A tryptophan in a loop of the target, flanked by prolines, offers a binder a broad aromatic surface, while nearby strands present charged side chains. The target is TNFSF6 from a mollusc, and the binder is a helical miniprotein of 65 residues. Every structure and outcome here is computed, and none has been measured in a laboratory.

Target sequence: MFGFLLFVTSIIYGIIQPAHQSTYPRNVTYAAHLMGYNQKFEQPPWPVPGNQFIIPRWIHKDGLAFTNAVHYRHGRLTVSADGLYFVYSHVSFTESSSSRDDNTDSNSLSHYLYRYNIMYPNGGEEMLLMNSFNTCSANNEQAEYSSYLGALFKLRNGDELFVKVSNLTLLVTNSKINTFGYFKIGDST

Starting binder: MKRALTAEEIFREFLAYVKFMIGPDDDYSDDELINYLAENPDEAQYLWEHFYAEMLRAELAERRQ

Predicted complex (target, then binder):
Amino acid sequence: MFGFLLFVTSIIYGIIQPAHQSTYPRNVTYAAHLMGYNQKFEQPPWPVPGNQFIIPRWIHKDGLAFTNAVHYRHGRLTVSADGLYFVYSHVSFTESSSSRDDNTDSNSLSHYLYRYNIMYPNGGEEMLLMNSFNTCSANNEQAEYSSYLGALFKLRNGDELFVKVSNLTLLVTNSKINTFGYFKIGDST
Amino acid sequence: MKRALTAEEIFREFLAYVKFMIGPDDDYSDDELINYLAENPDEAQYLWEHFYAEMLRAELAERRQ
Repeated sequence: MFGFLLFVTSIIYGIIQPAHQSTYPRNVTYAAHLMGYNQKFEQPPWPVPGNQFIIPRWIHKDGLAFTNAVHYRHGRLTVSADGLYFVYSHVSFTESSSSRDDNTDSNSLSHYLYRYNIMYPNGGEEMLLMNSFNTCSANNEQAEYSSYLGALFKLRNGDELFVKVSNLTLLVTNSKINTFGYFKIGDST
Repeated sequence: MKRALTAEEIFREFLAYVKFMIGPDDDYSDDELINYLAENPDEAQYLWEHFYAEMLRAELAERRQ
């Protein structure tokens, strides 16, 4: 009776600060390499602003994919330590099965790298990188288009990284083509 | 101008979000999704946080139009 109430009260009032993020010893390699899902994704049935759709699933612990000292949850990689990170993503699109006779200006594809943290304003999301390009429909041939994103970022423990694309149904379904990962290269200070 | 969603409408949109995130290969019924969330409260909280953030961003985008 008495001990249970004290325990619950201490959690509620925050006498013991909740340690939500993981901590790791020094000299740990913080790295992940994710591989694309082998099945096609469907577009979500609700409107998404700007047609920027999260890739909802990655292979994270099979084949060449791995995580070390980082957490994968539902398409997102959670940063476990403050630091300077190299973050990268590669995706390929194919534009053969759903071609339209729209103007060439409507055949744009985009690939995004995002960061989320609940502490940030405007819903916590921040675009880190974008690649946008037109798929030339003048020849109307089947084509595959590759997109590469990669750069250095100062990230904080608890930041979540993920990939968005302008059209999920056009992603190539080959786990060795679509990739997403990062690694810590140093402390930010 | 749009009306506010009811709690039941918001919950149905949340279930659609959960289905989208956990797998297109699984033909989950609403009851199966509810059972998944009940059996995995930490995952349910995580998915709700991101769903709520998506709703907020969508609302803000509409207001800028």

In the starting model, the binder's first helix lies against that tryptophan, Trp46, and the target's Pro44, Ile54 and Pro56. Its third helix runs past the target's Arg73, His74, Arg76, Tyr116, Glu125 and Glu160. Each mutant carries substitutions in the binder and is compared with the incumbent, the best design so far.

How would binding shift if the binder took on Asp25Asn, Glu43Val and Glu49Arg? It would probably weaken greatly, and the starting design stays. The mutant cannot be placed reliably on the target. Binder Glu43 had a salt bridge to target Arg73 and a hydrogen bond to His74, which valine cannot supply. Binder Glu49 was hydrogen-bonded to target Tyr116, while Asp25 only grazed the target. The blame cannot be apportioned.

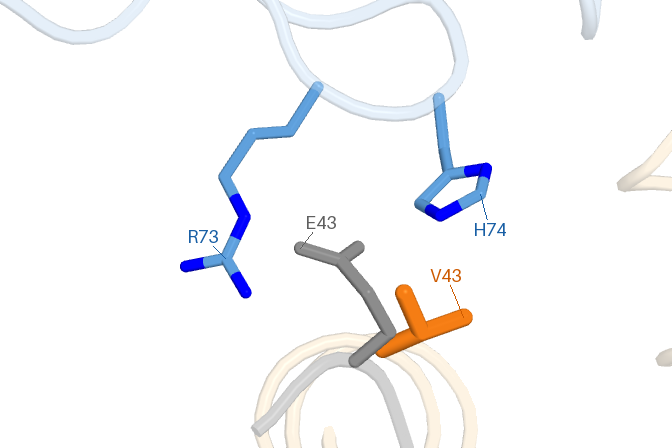
Glu43Val, laid onto the earlier pose beside target Arg73 and His74, with the old side chain gray, the new one orange and target residues blue. These views use one predicted model apiece and draw its polar contacts as dashes; a bond that most other predictions lack is treated as absent in the text.

Is predicted binding preserved, improved or reduced following Phe11Leu and Ile22Arg? Improved, so this mutant becomes the incumbent. Binder position 11 makes no lasting contact either way, and position 22 still just brushes target Arg57 and His74. Elsewhere, binder Glu43 gives up its salt bridge and settles against target His74, and binder Leu60 meets target Asn122. These shifts do not clearly explain the gain.

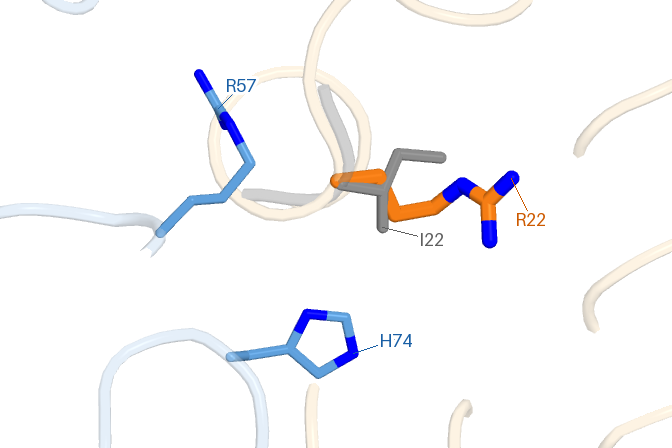
Ile22Arg near target Arg57 and His74.

Would Lys2Ser, Glu49Lys and Ala53Gly make this binder worse or better in the model? Better, and all three are carried forward. In the third helix, Lys49 loses the glutamate's hydrogen bond to target Tyr116 but still lies against the ring, and it forms a salt bridge with target Glu160. Pairing opposite charges plausibly helps, although it is not tested alone. Binder position 2 stays off the interface, and Gly53 drops a faint contact.

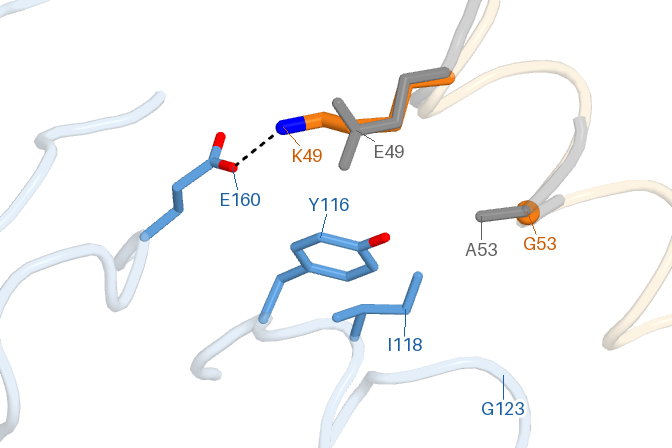
Glu49Lys and Ala53Gly with target Tyr116, Ile118, Gly123 and Glu160.

How would binding shift with Leu33Glu and Arg63Ala? It would likely weaken, so neither is kept. Neither binder position holds a contact before or after, and the loss of binder Glu43's packing against target His74 explains little. A charge replacing leucine in the second helix might unsettle the binder's own fold.

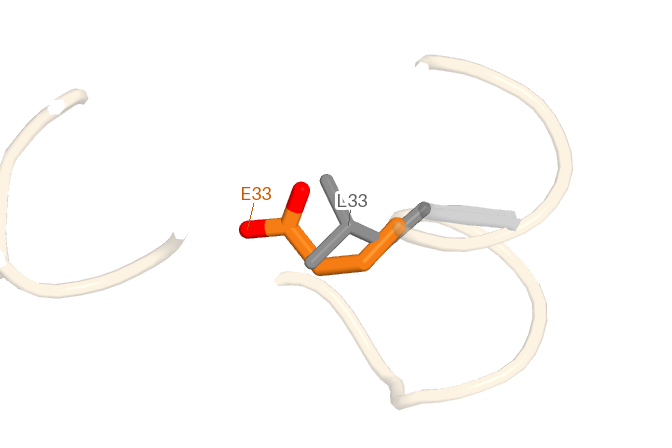
Leu33Glu, with no target residue close enough to draw.

Do Tyr46Arg, Ala58Val and Leu60Val preserve, improve or reduce predicted binding? They reduce it sharply, and the incumbent stands. Binder Tyr46 lay against target Arg73, His74 and Glu160, hydrogen-bonding to the last. Arginine keeps only Arg73, whose charge it repels, so the ring and hydroxyl seem a better fit. Binder Val58 gains contact with target Pro49, but Val60 loses Asn122, and the first helix's hydrogen bond from Tyr17 to target Arg76 also disappears.

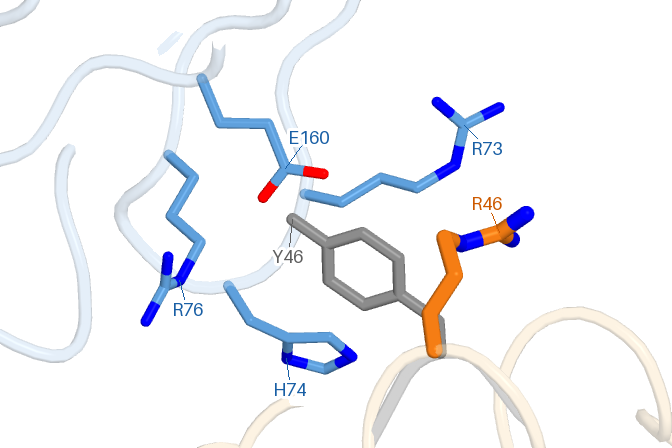
Tyr46Arg among target Arg73, His74, Arg76 and Glu160.

Would Leu56Lys and Ala58Gln be expected to make the binder worse or better? Neither, so the incumbent remains. Binder Gln58 reaches further than alanine, resting on target Pro49 and hydrogen-bonding to the backbone of Pro47, while Lys56 loses a marginal touch on target Gly123. A new hydrogen bond may earn little when it merely replaces one made with water.

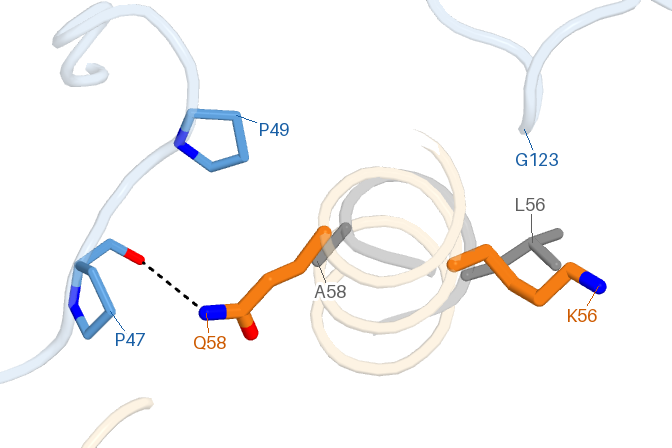
Ala58Gln and Leu56Lys near target Pro47, Pro49 and Gly123.

What would happen to binding if the binder took on Tyr17Asp and Glu43Gln? It would probably fall steeply, and the mutant, which finds no dependable placement, is dropped. Binder Tyr17 covered target Trp46 and hydrogen-bonded to Arg76, and aspartate has neither the ring nor the reach. Glutamine keeps the shape of binder Glu43 beside target His74 but removes its charge. Either could matter.

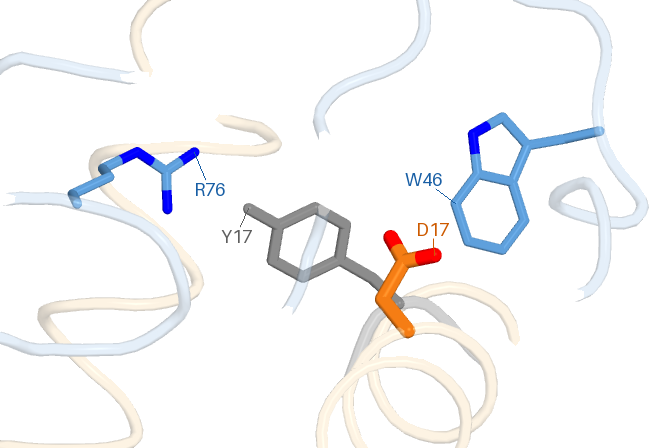
Tyr17Asp, laid onto the earlier pose beside target Trp46 and Arg76.

Is modelled binding preserved, improved or reduced following Phe20Tyr and Asp25Phe? Reduced, so both are discarded. Binder Phe20 nestles among target Pro44, Trp46, Ile54, Pro56 and Leu168. Tyrosine keeps most of this but exchanges packing against Ile54 for a hydrogen bond to its backbone, and binder Tyr17 loses target Arg76. The hydroxyl may sit awkwardly in this nonpolar hollow, though binder Phe25, in a loop and without a lasting contact, could also be responsible.

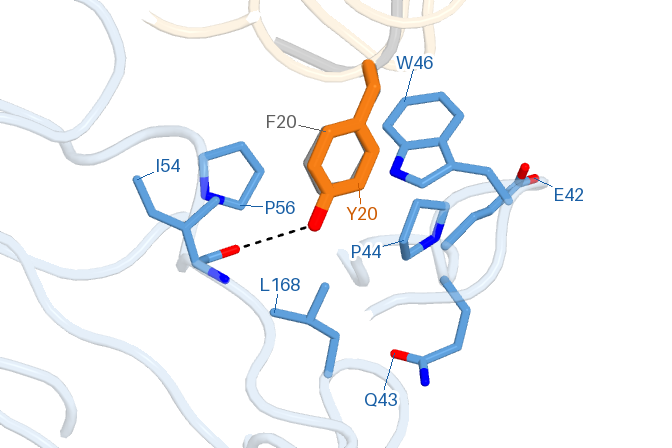
Phe20Tyr among target Pro44, Trp46, Ile54, Pro56 and Leu168.

Would Tyr36Glu and Glu59Ala leave the binder predicted to bind worse or better? Neither, and the incumbent is retained. These positions, in the binder's second and third helices, engage the target neither before nor after, which fits the lack of effect.

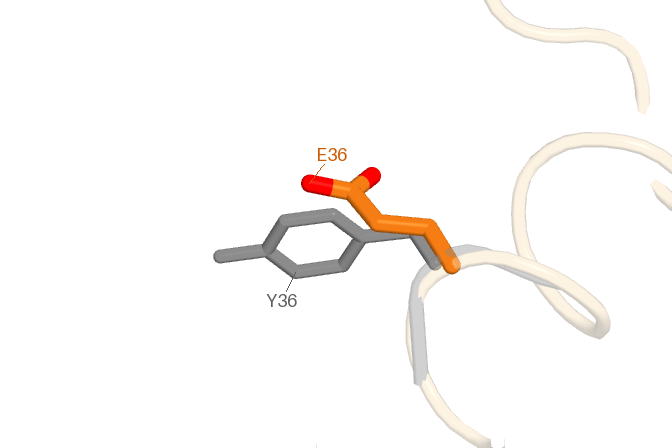
Tyr36Glu, with the old binder laid onto the new pose and no target residue close enough to draw.

How would binding respond to Gly23Ser and Arg57Gln? It would likely weaken greatly, so they are not adopted. The binder's Arg57 lay along target Asn122 and Glu125, with a salt bridge to Glu125 and a hydrogen bond to the backbone of Gly123. The shorter, neutral glutamine manages only a hydrogen bond to the backbone of Asn122. The lost charge pair is the likelier cause, since binder position 23 skims the target's own Arg57 much as before, though replacing a loop glycine can strain a backbone.

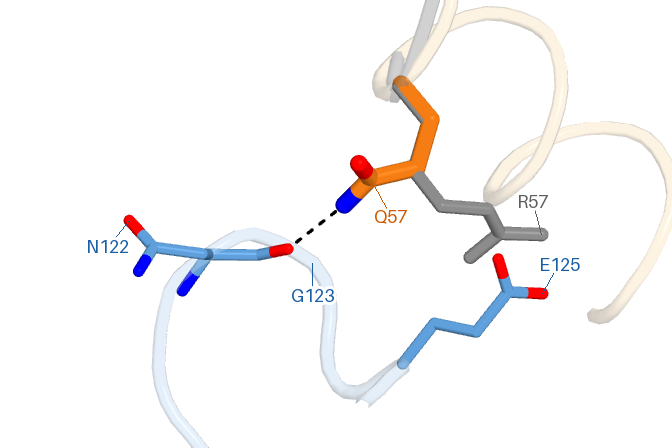
Arg57Gln near target Asn122, Gly123 and Glu125, with the old binder laid onto the new pose.

Is predicted binding preserved, improved or reduced after Pro24Glu, Glu43Lys and Glu54Leu? Greatly reduced, with no trustworthy placement, and the incumbent holds. Lysine reverses the charge of binder Glu43, which bonded to target His74 near the positive Arg73. Binder Pro24 hardly met the target but may have stiffened its loop. Removing binder Glu54 should relieve repulsion from target Glu125, yet any such benefit is hidden.

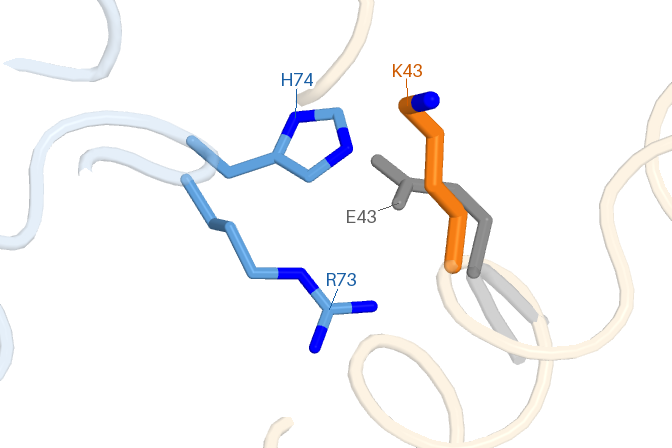
Glu43Lys, laid onto the earlier pose beside target Arg73 and His74.

Would Met21Tyr and Asp42Val make the modelled binding worse or better? Worse, so neither goes forward. Like the methionine, binder Tyr21 touches target Ile54, Pro56 and His74. It gains a hydrogen bond to target Arg76, but binder Tyr17 loses its own, and the backbone bond from position 21 to target Arg57 vanishes. Binder Val42 loses the backbone bond to target Arg73, and Lys49 leaves target Tyr116. The bulkier ring may be displacing its neighbors.

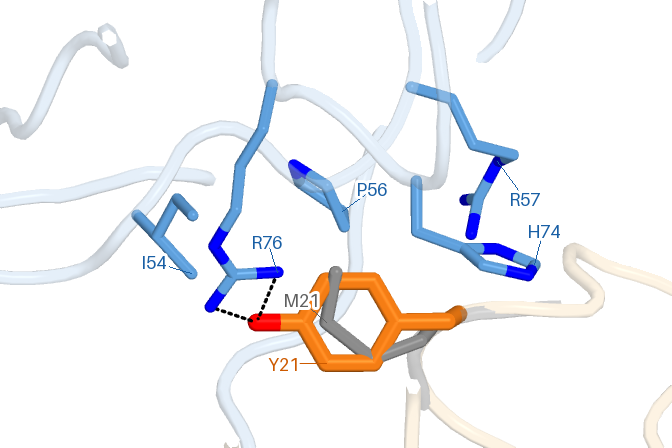
Met21Tyr with target Ile54, Pro56, Arg57, His74 and Arg76.

How would binding shift if the binder took on Tyr17Leu, Tyr46Arg and Ala61Glu? It would probably weaken severely, and the mutant is set aside without a credible docked position. Leucine cannot make binder Tyr17's hydrogen bond to target Arg76, and arginine again removes the ring that lay by target His74 and Glu160. Binder Glu61 adds a charge where alanine touched the nonpolar target Pro49. Each is a plausible cost.

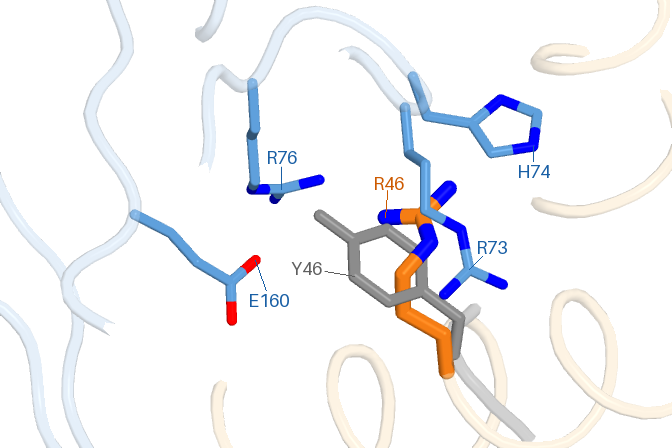
Tyr46Arg, laid onto the earlier pose among target Arg73, His74, Arg76 and Glu160.

Do Phe20Thr and Tyr46Glu preserve, improve or reduce expected binding? They reduce it greatly, leaving the placement uncertain and the incumbent unchanged. Threonine is probably too small to fill the hollow beside target Trp46. Glutamate at binder position 46 could attract target Arg73 but would also face Glu160. Mutants with either charge here have now fared badly, which suggests that the tyrosine itself matters, although it never changes alone.

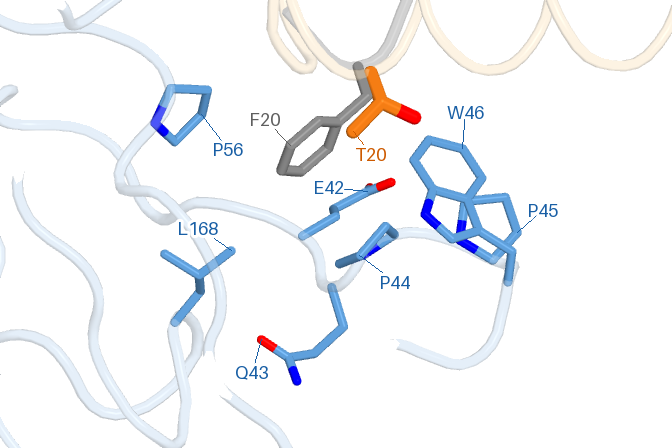
Phe20Thr, laid onto the earlier pose near target Pro44, Trp46, Pro56 and Leu168.

Would Ala58Gln, Leu60Glu and Arg64Ala make the binder worse or better, as predicted? Neither, so the incumbent stays. Binder Gln58 again reaches target Pro49 and the backbone of Pro47. Binder Glu60 loses the leucine's contact with target Asn122, while binder Arg57 picks up a bond to that residue's backbone. Position 64 remains uninvolved. This end of the helix appears tolerant, or the gains and losses cancel.

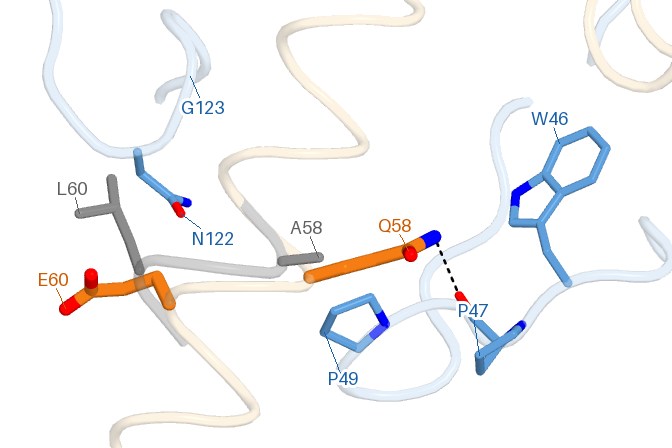
Ala58Gln and Leu60Glu near target Pro47, Pro49 and Asn122.

How would binding change with Glu43Ser and Lys49Arg? It would likely weaken greatly, and this mutant, which cannot be docked with assurance, is rejected. Serine is probably too short to replace binder Glu43 against target His74. Arginine keeps the charge that paired binder Lys49 with target Glu160, but has a broader tip. Every mutant replacing Glu43 has lost its placement, which points to that residue without clearing Arg49.

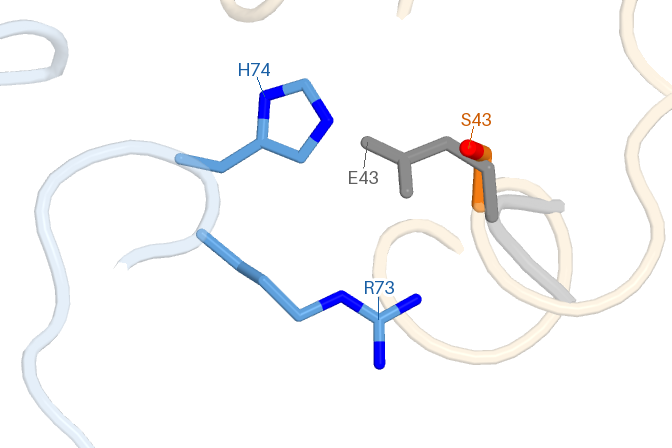
Glu43Ser, laid onto the earlier pose beside target Arg73 and His74.

Is predicted binding preserved, improved or reduced following Leu47Phe and His50Met? Greatly reduced, and neither is kept. Binder Phe47 touches target His74 as leucine did. Binder Met50 still meets target Arg76 but loses the histidine's contact with Tyr116 and hydrogen bond to Glu160. Binder Tyr17 and Tyr46 also lose contacts, and a new salt bridge from binder Asp42 to target Arg73 does not compensate. Histidine may organize this polar patch, or phenylalanine may crowd it.

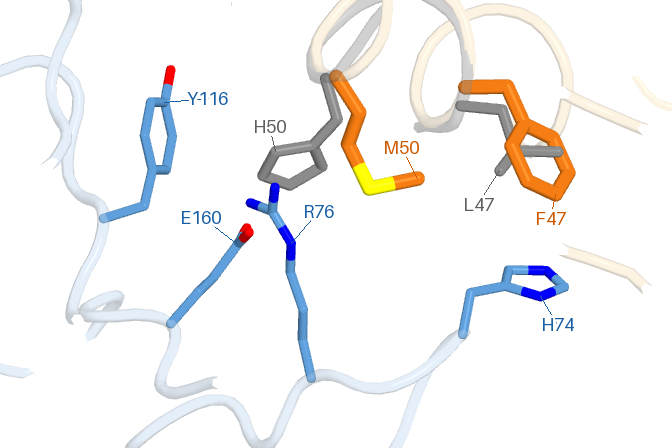
His50Met and Leu47Phe with target His74, Arg76, Tyr116 and Glu160.

The best design overall carries Lys2Ser, Phe11Leu, Ile22Arg, Glu49Lys and Ala53Gly. It is predicted to bind far better than the starting design, with a confidently modelled interface.

Final binder: MSRALTAEEILREFLAYVKFMRGPDDDYSDDELINYLAENPDEAQYLWKHFYGEMLRAELAERRQ

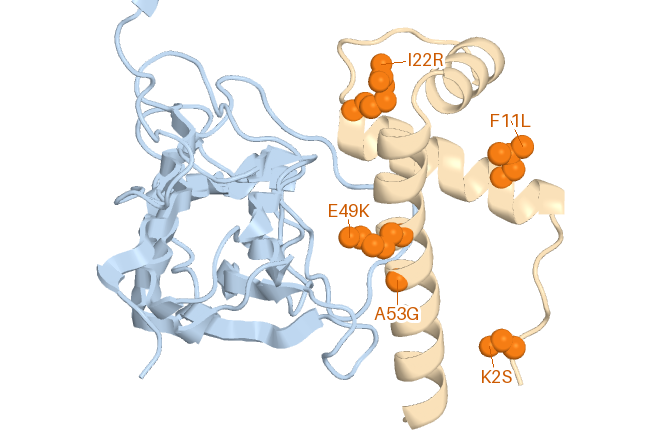
The whole final complex, with the target pale blue, the binder pale orange and side chains that differ from the start as orange spheres.

Because substitutions always come in groups, the preferences of single positions are inferences. On the binder's first helix, the predictions favor phenylalanine at 20 in the nonpolar hollow by target Trp46, flexible methionine at 21, and tyrosine at 17 spanning target Trp46 and Arg76. On the third helix they favor glutamate at 43 against target His74, with tyrosine at 46, lysine at 49 and histidine at 50 gathered around target Glu160, and arginine at 57 paired with target Glu125.

They disfavor shrinking or charging those aromatic residues, replacing binder Glu43, neutralizing binder Arg57, and adding bulk that costs binder Tyr17 its hydrogen bond. Extra contacts near target Pro49 bring no evident gain. What this target appears to want is close nonpolar packing at its tryptophan loop, joined to well-matched charges and hydrogen bonds across the neighboring strands.